Designing an antibody against an acyl carrier protein

The target was an acyl carrier protein from Actinomycetes: MNDDVYTFLTEVLADMNYDTAAVTPETELGPNGLDMESLAIAEVSIQVEDRYGVKFEEDEAEQLALMNLGQLVEEIVKRAAAVAK

The starting antibody Fv, numbered sequentially along each chain, was: VH: EVQLQESGPSLVKPSQTLSLTCSVTGDSVSREFWSWIRKFPGNKLEYMGYIFPFGRIYYHPSLKSRISITRDTSKNQYYLQLNSVTTEDTATYYCARGVRMYWGQGTSVTVSS VL: DIVLTQSPATLSVTPGDSVSLSCRASQSVKNYLHWYQQKSHESPRLLIKYIKTLASGIPSRFSGSGSGTDFTLSINSVETEDFGMYFCQQARNELLTFGGGTKLEIK

A model of the two together, with the target as the first chain:
């Protein structure tokens, strides 16, 4: 599950023309990492929901912008398990 | 598949308010960013504003004093209001899901006496 | 404001020619540069997102390249359905802007 989600996220980032060769679970989405703009973060959240049924609410944008990839994977896995129940 | 359809008047008098509706099928207006874009005579495109997925609404600075974008999730529609129009607001108006993915057919609006 | 300047304004070609359309930004737009096609009496459609990623259903004769401030849309062997307007668009900041467009027309 974690490896599947991580792989999916790196594929999404590659489609958005980010250099994924240097990406690790510690890579931040924000300014100290990928420096993703708000619209790019929104696109990632939409792709996650389409693939895993995991929903991020409108007030969660700041949380997403502060995460690294490992944290994002853990959050997706946690919420996906809750949806399956 | 996502479909967007603009509706509203084709003719508006100067100083009146232009009101347009975008009807959406195949996606929820609560979940993406939804924009209004216009194309002027002479093929210039302008982003008027959008509802950002995380609740924030952005308006083009030149329009900020007279534009309003709202949504109604129960009807799966979103709306443009542009107050105090002039002939310079004559354009084709498009609604769009995301800045890069799906556009409506467009609706031509003329502002004239 | 990030100003996008497209050149040439009009490009007249014969089907089968290969062409390049230029988009230049007044400041870096990073990877947030997209290309749209608009044919007569149609809505714009997305061709390329994030500089070089083809949108779904777009033929491989279209390609994008560039970085930072200088971007190119290339069409290898123009077909008759390719004539129309081409716009670049940046999404780096909240004030989203379009280029002035390049009209691709039959010679």
């Amino acid at each position: 599950m974690n490896d599947d989600v991580y792989t999916f996220l790196t594929e999404v980032l590659a489609d958005m023309n980010y250099d994924t060769a240097a990406v690790t679970p510690e890579t931040e989405l924000g300014p100290n990492g990928l420096d993703m703009e708000s619209l790019a973060i929104a696109e990632v959240s939409i792709q996650v929901e389409d693939r895993y049924g995991v929903k991020f609410e409108e007030d969660e944008a700041e949380q997403l912008a502060l995460m690294n990839l490992g944290q994002l994977v853990e959050e997706i896995v946690k919420r996906a398990a809750a949806v399956a129940k | 598949e996502v479909q967007l359809q603009e509706s509203g008047p084709s003719l508006v008098k100067p100083s009146q308010t232009l009101s347009l509706t975008c009807s959406v099928t195949g996606d929820s207006v609560s979940r993406e960013f939804w924009s209004w874009i216009r194309k002027f005579p002479g093929n210039k495109l302008e982003y008027m504003g959008y509802i950002f997925p995380f609740g924030r609404i952005y308006y083009h600075p030149s329009l900020k004093s007279r534009i309003s974008i709202t949504r109604d999730t129960s009807k799966n529609q979103y709306y443009l209001q542009l107050n105090s129009v002039t002939t310079e607001d004559t354009a084709t108006y498009y609604c769009a899901r995301g800045v890069r993915m799906y556009w409506g057919q467009g609706t031509s609006v003329t502002v004239s006496s | 404001d990030i100003v996008l300047t497209q050149s040439p304004a009009t490009l007249s070609v014969t089907p089968g020619d290969s062409v390049s359309l230029s988009c230049r930004a007044s400041q870096s737009v990073k990877n947030y540069l997209h290309w749209y096609q608009q044919k007569s009496h149609e809505s714009p459609r997305l061709l390329i997102k994030y500089i070089k990623t083809l949108a779904s259903g777009i033929p491989s004769r279209f390609s994008g390249s560039g970085s930072g401030t200088d971007f190119t849309l290339s069409i290898n062997s123009v077909e008759t359905e390719d004539f129309g307007m081409y716009f670049c668009q940046q999404a780096r900041n909240e004030l989203l802007t379009f280029g002035g467009g390049t009209k691709l027309e039959i010679k």

All structures and effects on binding here are computed predictions, not measured results.

When VH F54L and VL I51Y were introduced, the predicted result was far looser binding. VH F54 had rested against target E57 and E58, while VL I51 only grazed target N17. The variant could not be placed reliably, so it was unclear whether the lost ring or the added bulk mattered.

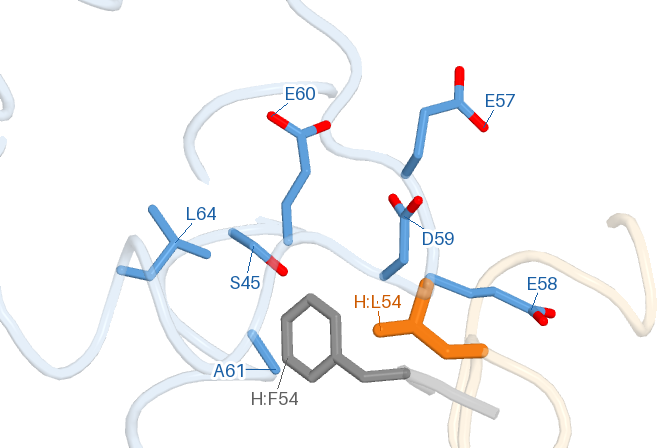
VH F54L overlaid on the earlier pose near target E57 and E58, with the old side chain gray, the new one orange and target residues blue. Dashes in these pictures mark polar contacts in a single prediction; the text counts only contacts that most of the models share.

Grafting VL Y50F and VL L96R onto the starting design greatly loosened its predicted grip. VL Y50 had hydrogen-bonded to target E43, which a phenylalanine side chain cannot do, and arginine put a charge where VL L96 had met the greasy target L39. Either could have hurt, but no dependable pose emerged.

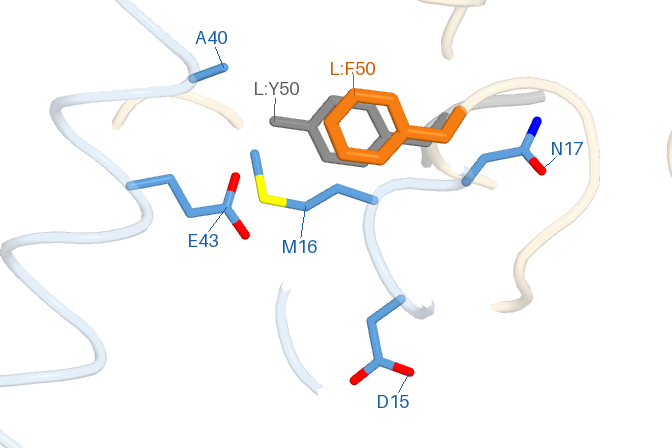
VL Y50F overlaid on the earlier pose near target M16, N17 and E43.

VH F52W with VL Y50R likely disfavored complex formation, and strongly. The original rings had lain against target L39 and M16, respectively. Tryptophan may have been too large, or arginine a poor partner for methionine, though the binding mode was too uncertain to tell.

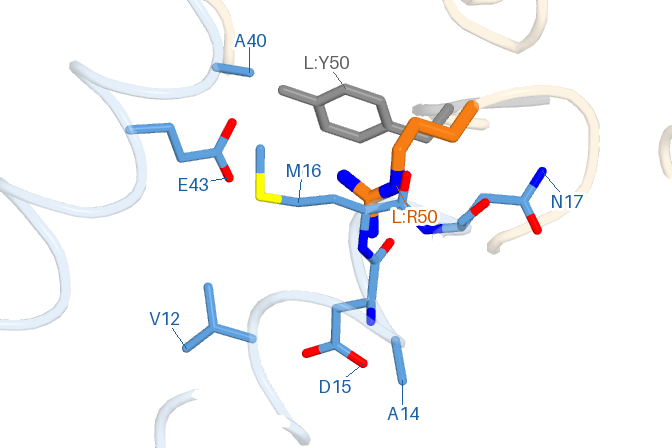
VL Y50R overlaid on the earlier pose near target M16 and E43.

Following VH P53Y and VH R56Y, the target was predicted to be bound better than by the starting design. The proline had made no steady contact, whereas VH Y53 nestled against target I46 and K55 and hydrogen-bonded to the backbone of target F56. Neither residue at VH 56 held the target steadily, so Y53 was the more plausible contributor. This variant became the best design so far.

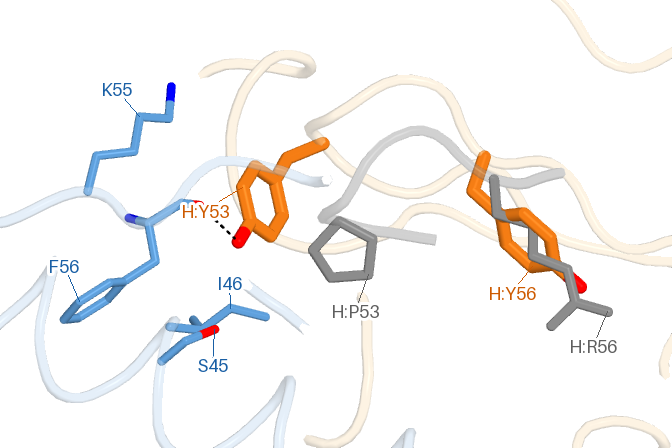
VH P53Y and R56Y with target I46, K55 and F56, the old binder overlaid on the new pose.

The binder with VH S30T and VL N93H was a comparable predicted hit to the best design so far. Serine and threonine alike only brushed target K55, and histidine gave up a faint contact with target L39. A salt bridge from VH R100 to target E43 also disappeared, apparently at little cost. The pair was not kept.

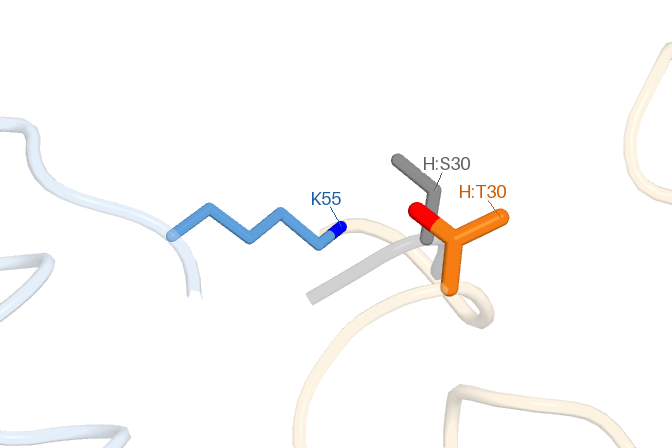
VH S30T beside target K55.

With VL N31Q and VL T53N introduced, the prediction was tighter binding. The longer glutamine traded a hydrogen bond to the backbone of target M16 for packing against target N17 and Y18. Asparagine preserved the bond from VL 53 to the backbone of target D15, and VL K49 gained a salt bridge with that aspartate. Both substitutions were carried forward.

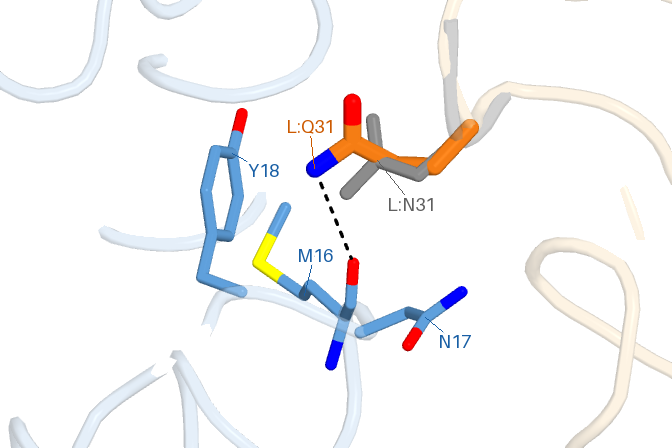
VL N31Q beside target M16, N17 and Y18.

Adding VH R31K and VH F54P left the modelled grip about unchanged. Lysine kept the salt bridge to target D50, suggesting that either positive side chain could serve. Proline met target K55 and E57 where phenylalanine had met E57 and E58. Other contacts came and went, including a lost hydrogen bond from VH Y53, and the variant was set aside.

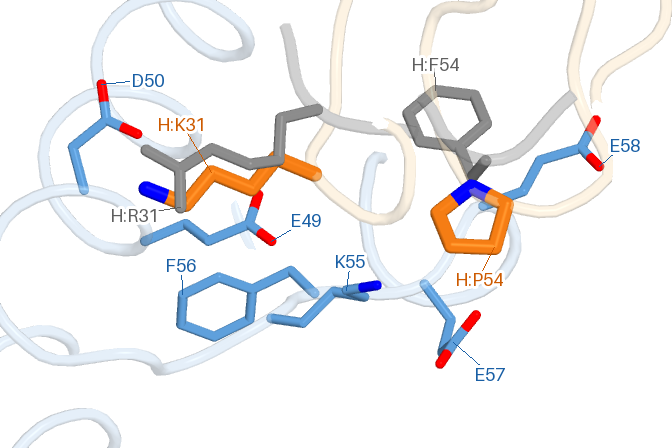
VH F54P and R31K with target E49, D50, K55, E57 and E58.

VH Y56R with VL Q31N, both returns to starting residues, likely disfavored complex formation. VL N31 regained its bond to the backbone of target M16 but gave up packing on target N17 and Y18, and VH Y53 lost its bond to target F56. Since VH 56 only skimmed target E58 either way, the glutamine's packing may have been the more useful feature.

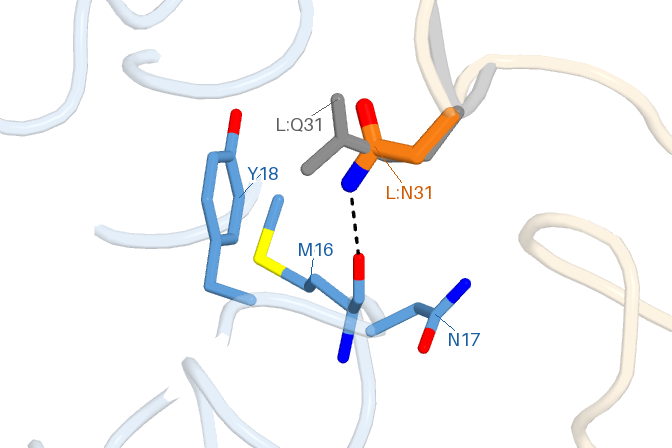
VL Q31N beside target M16, N17 and Y18.

After VL Y32F and VL Y50F, the target was predicted to be bound worse than by the best design so far. Each substitution removed a hydroxyl. VL F32 still lay against target E37 and A40 but lost the hydrogen bonds to target Y18 and the E37 backbone. VL F50 kept the tyrosine's contacts with target M16 and N17, pointing to VL 32 as the likelier cause.

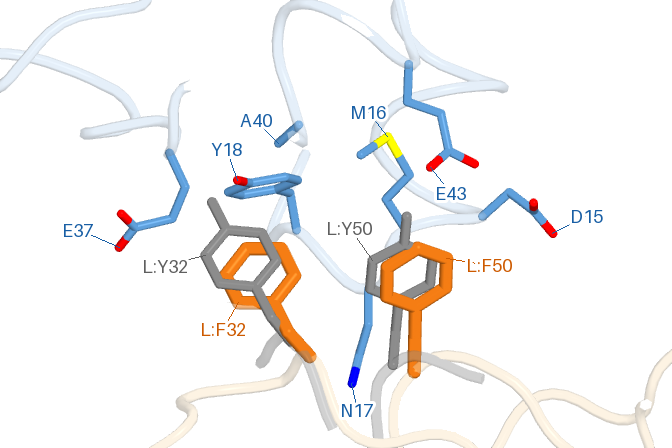
VL Y32F and Y50F with target M16, N17, Y18, E37 and A40.

The binder with VH Y50E and VL R92G was a far weaker predicted hit. Glycine had no side chain to replace the packing and salt bridge between VL R92 and target E37. Glutamate lost a slight contact with target L39 and added negative charge against an acidic protein. The hydrogen bond from VH Y53 vanished too.

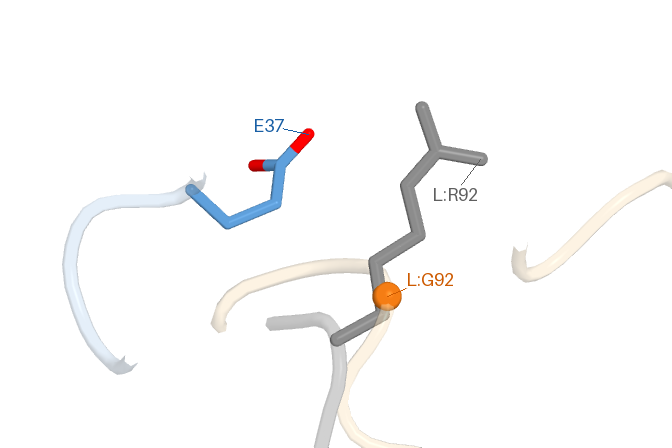
VL R92G beside target E37.

Introducing VH Y53L and VL Y32R gave much looser predicted binding. Both removed tyrosines that combined packing with hydrogen bonding, VH Y53 around target I46 and F56, and VL Y32 around target Y18 and E37. Leucine lacks a polar tip and arginine an aromatic ring, but without a trustworthy pose these remained guesses.

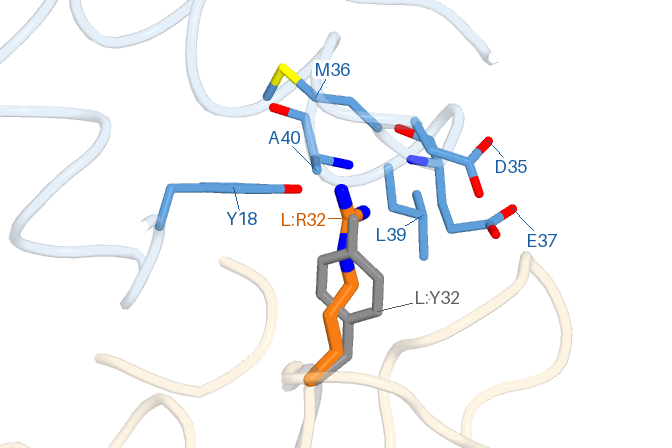
VL Y32R overlaid on the earlier pose near target Y18, E37 and A40.

Grafting VH Y53H and VL N53Y onto the best design so far sharply loosened its computed grip. The shorter histidine only grazed target E49 and F56, losing the tyrosine's packing and hydrogen bond. The bulky VL Y53 engaged target N17 instead of the D15 backbone, while VL K49 lost its salt bridge and VH F52 left target L39. Contacts thus suffered on both chains.

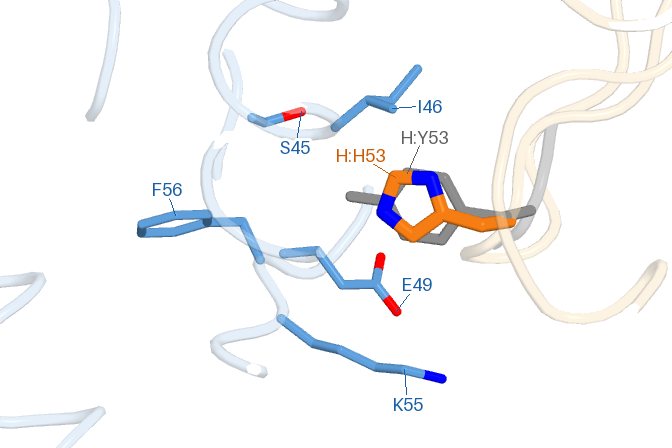
VH Y53H near target I46, E49, K55 and F56.

VH E32N with VL A91R likely favored complex formation. VH E32 had sat close to target D50, and the neutral asparagine presumably relieved that repulsion while still touching target I46. VL R91, like alanine, only brushed target L39, though its charge may have suited the acidic surface. VH V99 also gained contact with target I46, and VL Y50 bonded to target E43 again. This became the best design so far.

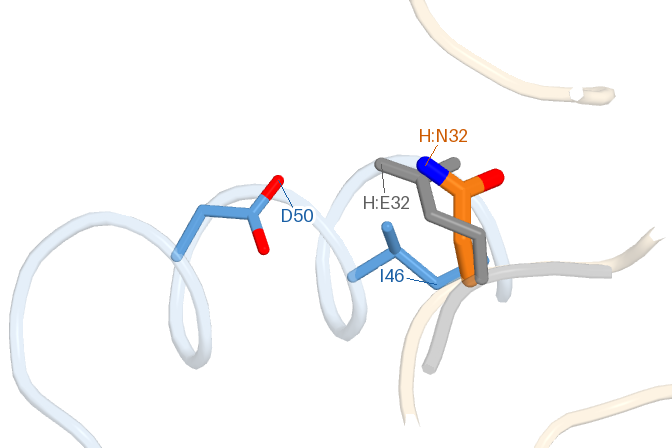
VH E32N beside target I46 and D50.

Following VH F33Y and VH F54L, the target was predicted to be bound less well. VH Y33 added target I46 to its contact with L39, and VH L54 touched target E57 as well as E58. However, the neighboring VH Y53 lost its packing on target K55 and F56, which may have outweighed those gains.

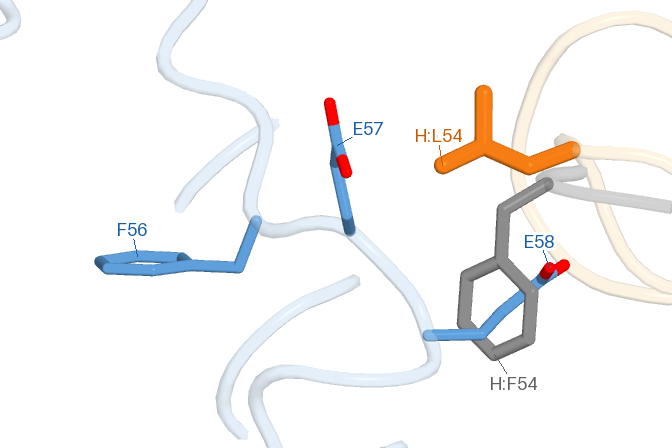
VH F54L near target F56, E57 and E58.

The binder with VL K30E and VL Y50P was a much weaker predicted hit, with no settled position on the target. VL K30 had formed salt bridges with target D35 and E37, which glutamate would be expected to repel. Proline removed the ring that lay on target M16 and may have distorted its loop.

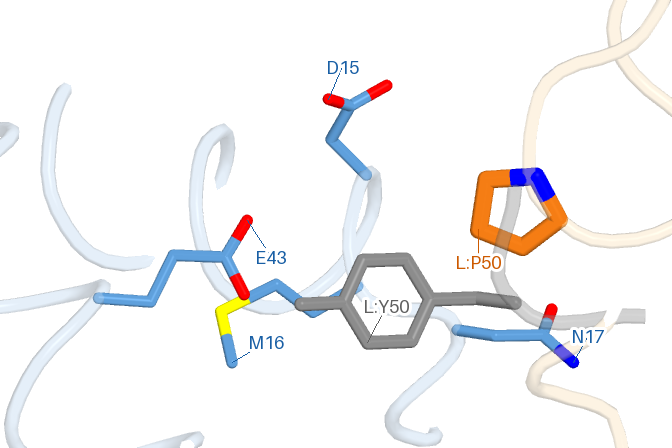
VL Y50P near target M16, N17 and E43.

When VL Y50R and VL L96Y were introduced, predicted binding was far looser. Arginine might in principle have paired with target E43, but it again replaced the ring against target M16. Tyrosine added bulk where VL L96 had lightly touched target L39. No reliable pose was available to separate these effects.

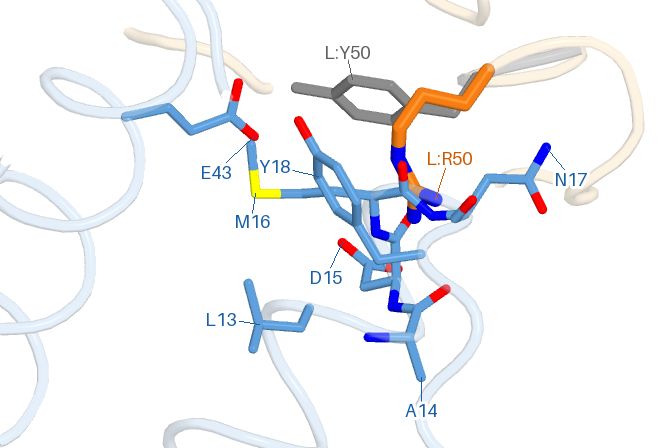
VL Y50R overlaid on the earlier pose near target M16, N17 and E43.

Adding VL K30W and VL R92N greatly weakened the modelled grip. Together they removed the positive charges that had paired with target D35 and E37. The complex could not be modelled with confidence, but neither neutral replacement could have formed a salt bridge.

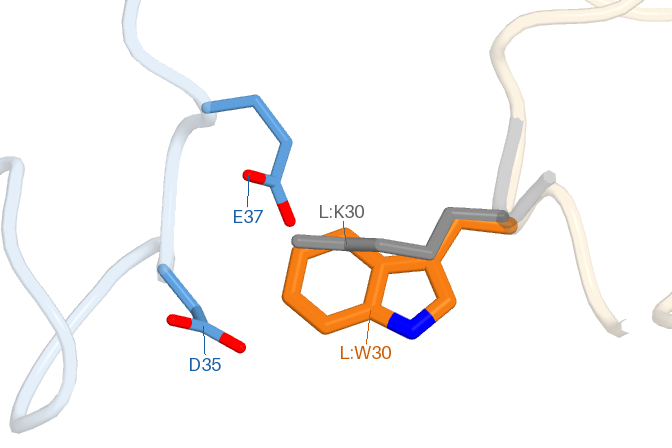
VL K30W overlaid on the earlier pose near target D35 and E37.

The best design overall carried VH E32N, P53Y and R56Y with VL N31Q, T53N and A91R, and was predicted to bind far better than the start: VH: EVQLQESGPSLVKPSQTLSLTCSVTGDSVSRNFWSWIRKFPGNKLEYMGYIFYFGYIYYHPSLKSRISITRDTSKNQYYLQLNSVTTEDTATYYCARGVRMYWGQGTSVTVSS VL: DIVLTQSPATLSVTPGDSVSLSCRASQSVKQYLHWYQQKSHESPRLLIKYIKNLASGIPSRFSGSGSGTDFTLSINSVETEDFGMYFCQQRRNELLTFGGGTKLEIK

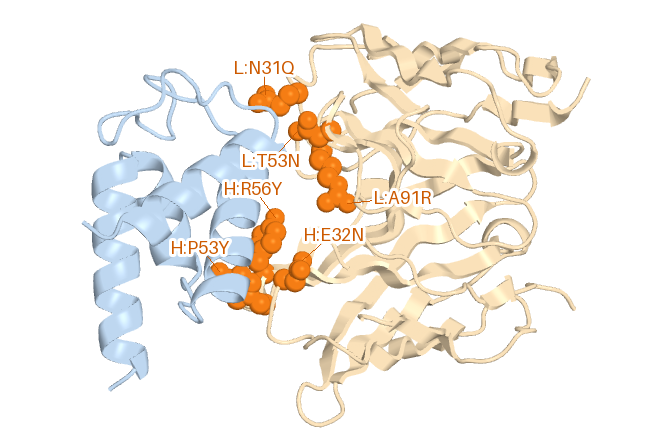
The final complex, with the target pale blue, the binder pale orange and side chains that differ from the start as orange spheres.

The predictions favored positive side chains facing this target's acidic residues: VL K30 and R92 at target D35 and E37, VL K49 at target D15, and VH R31 and R100 at target E49 and D50. Between these, VH F33, F52 and V99 covered the hydrophobic target L39 and I46.

They also favored tyrosines that could both pack and hydrogen-bond, namely VH Y53 at target I46, K55 and F56, VL Y32 at target Y18 and E37, and VL Y50 at target M16 and E43. Neutral amides suited VH 32 near target D50, and VL 31 and 53 along the target's stretch from A14 to Y18.

Because substitutions came in pairs, their individual roles remained inferences. Still, the predictions argued against placing acids near the target's own, removing the positive charges around target E37, or replacing those three tyrosines.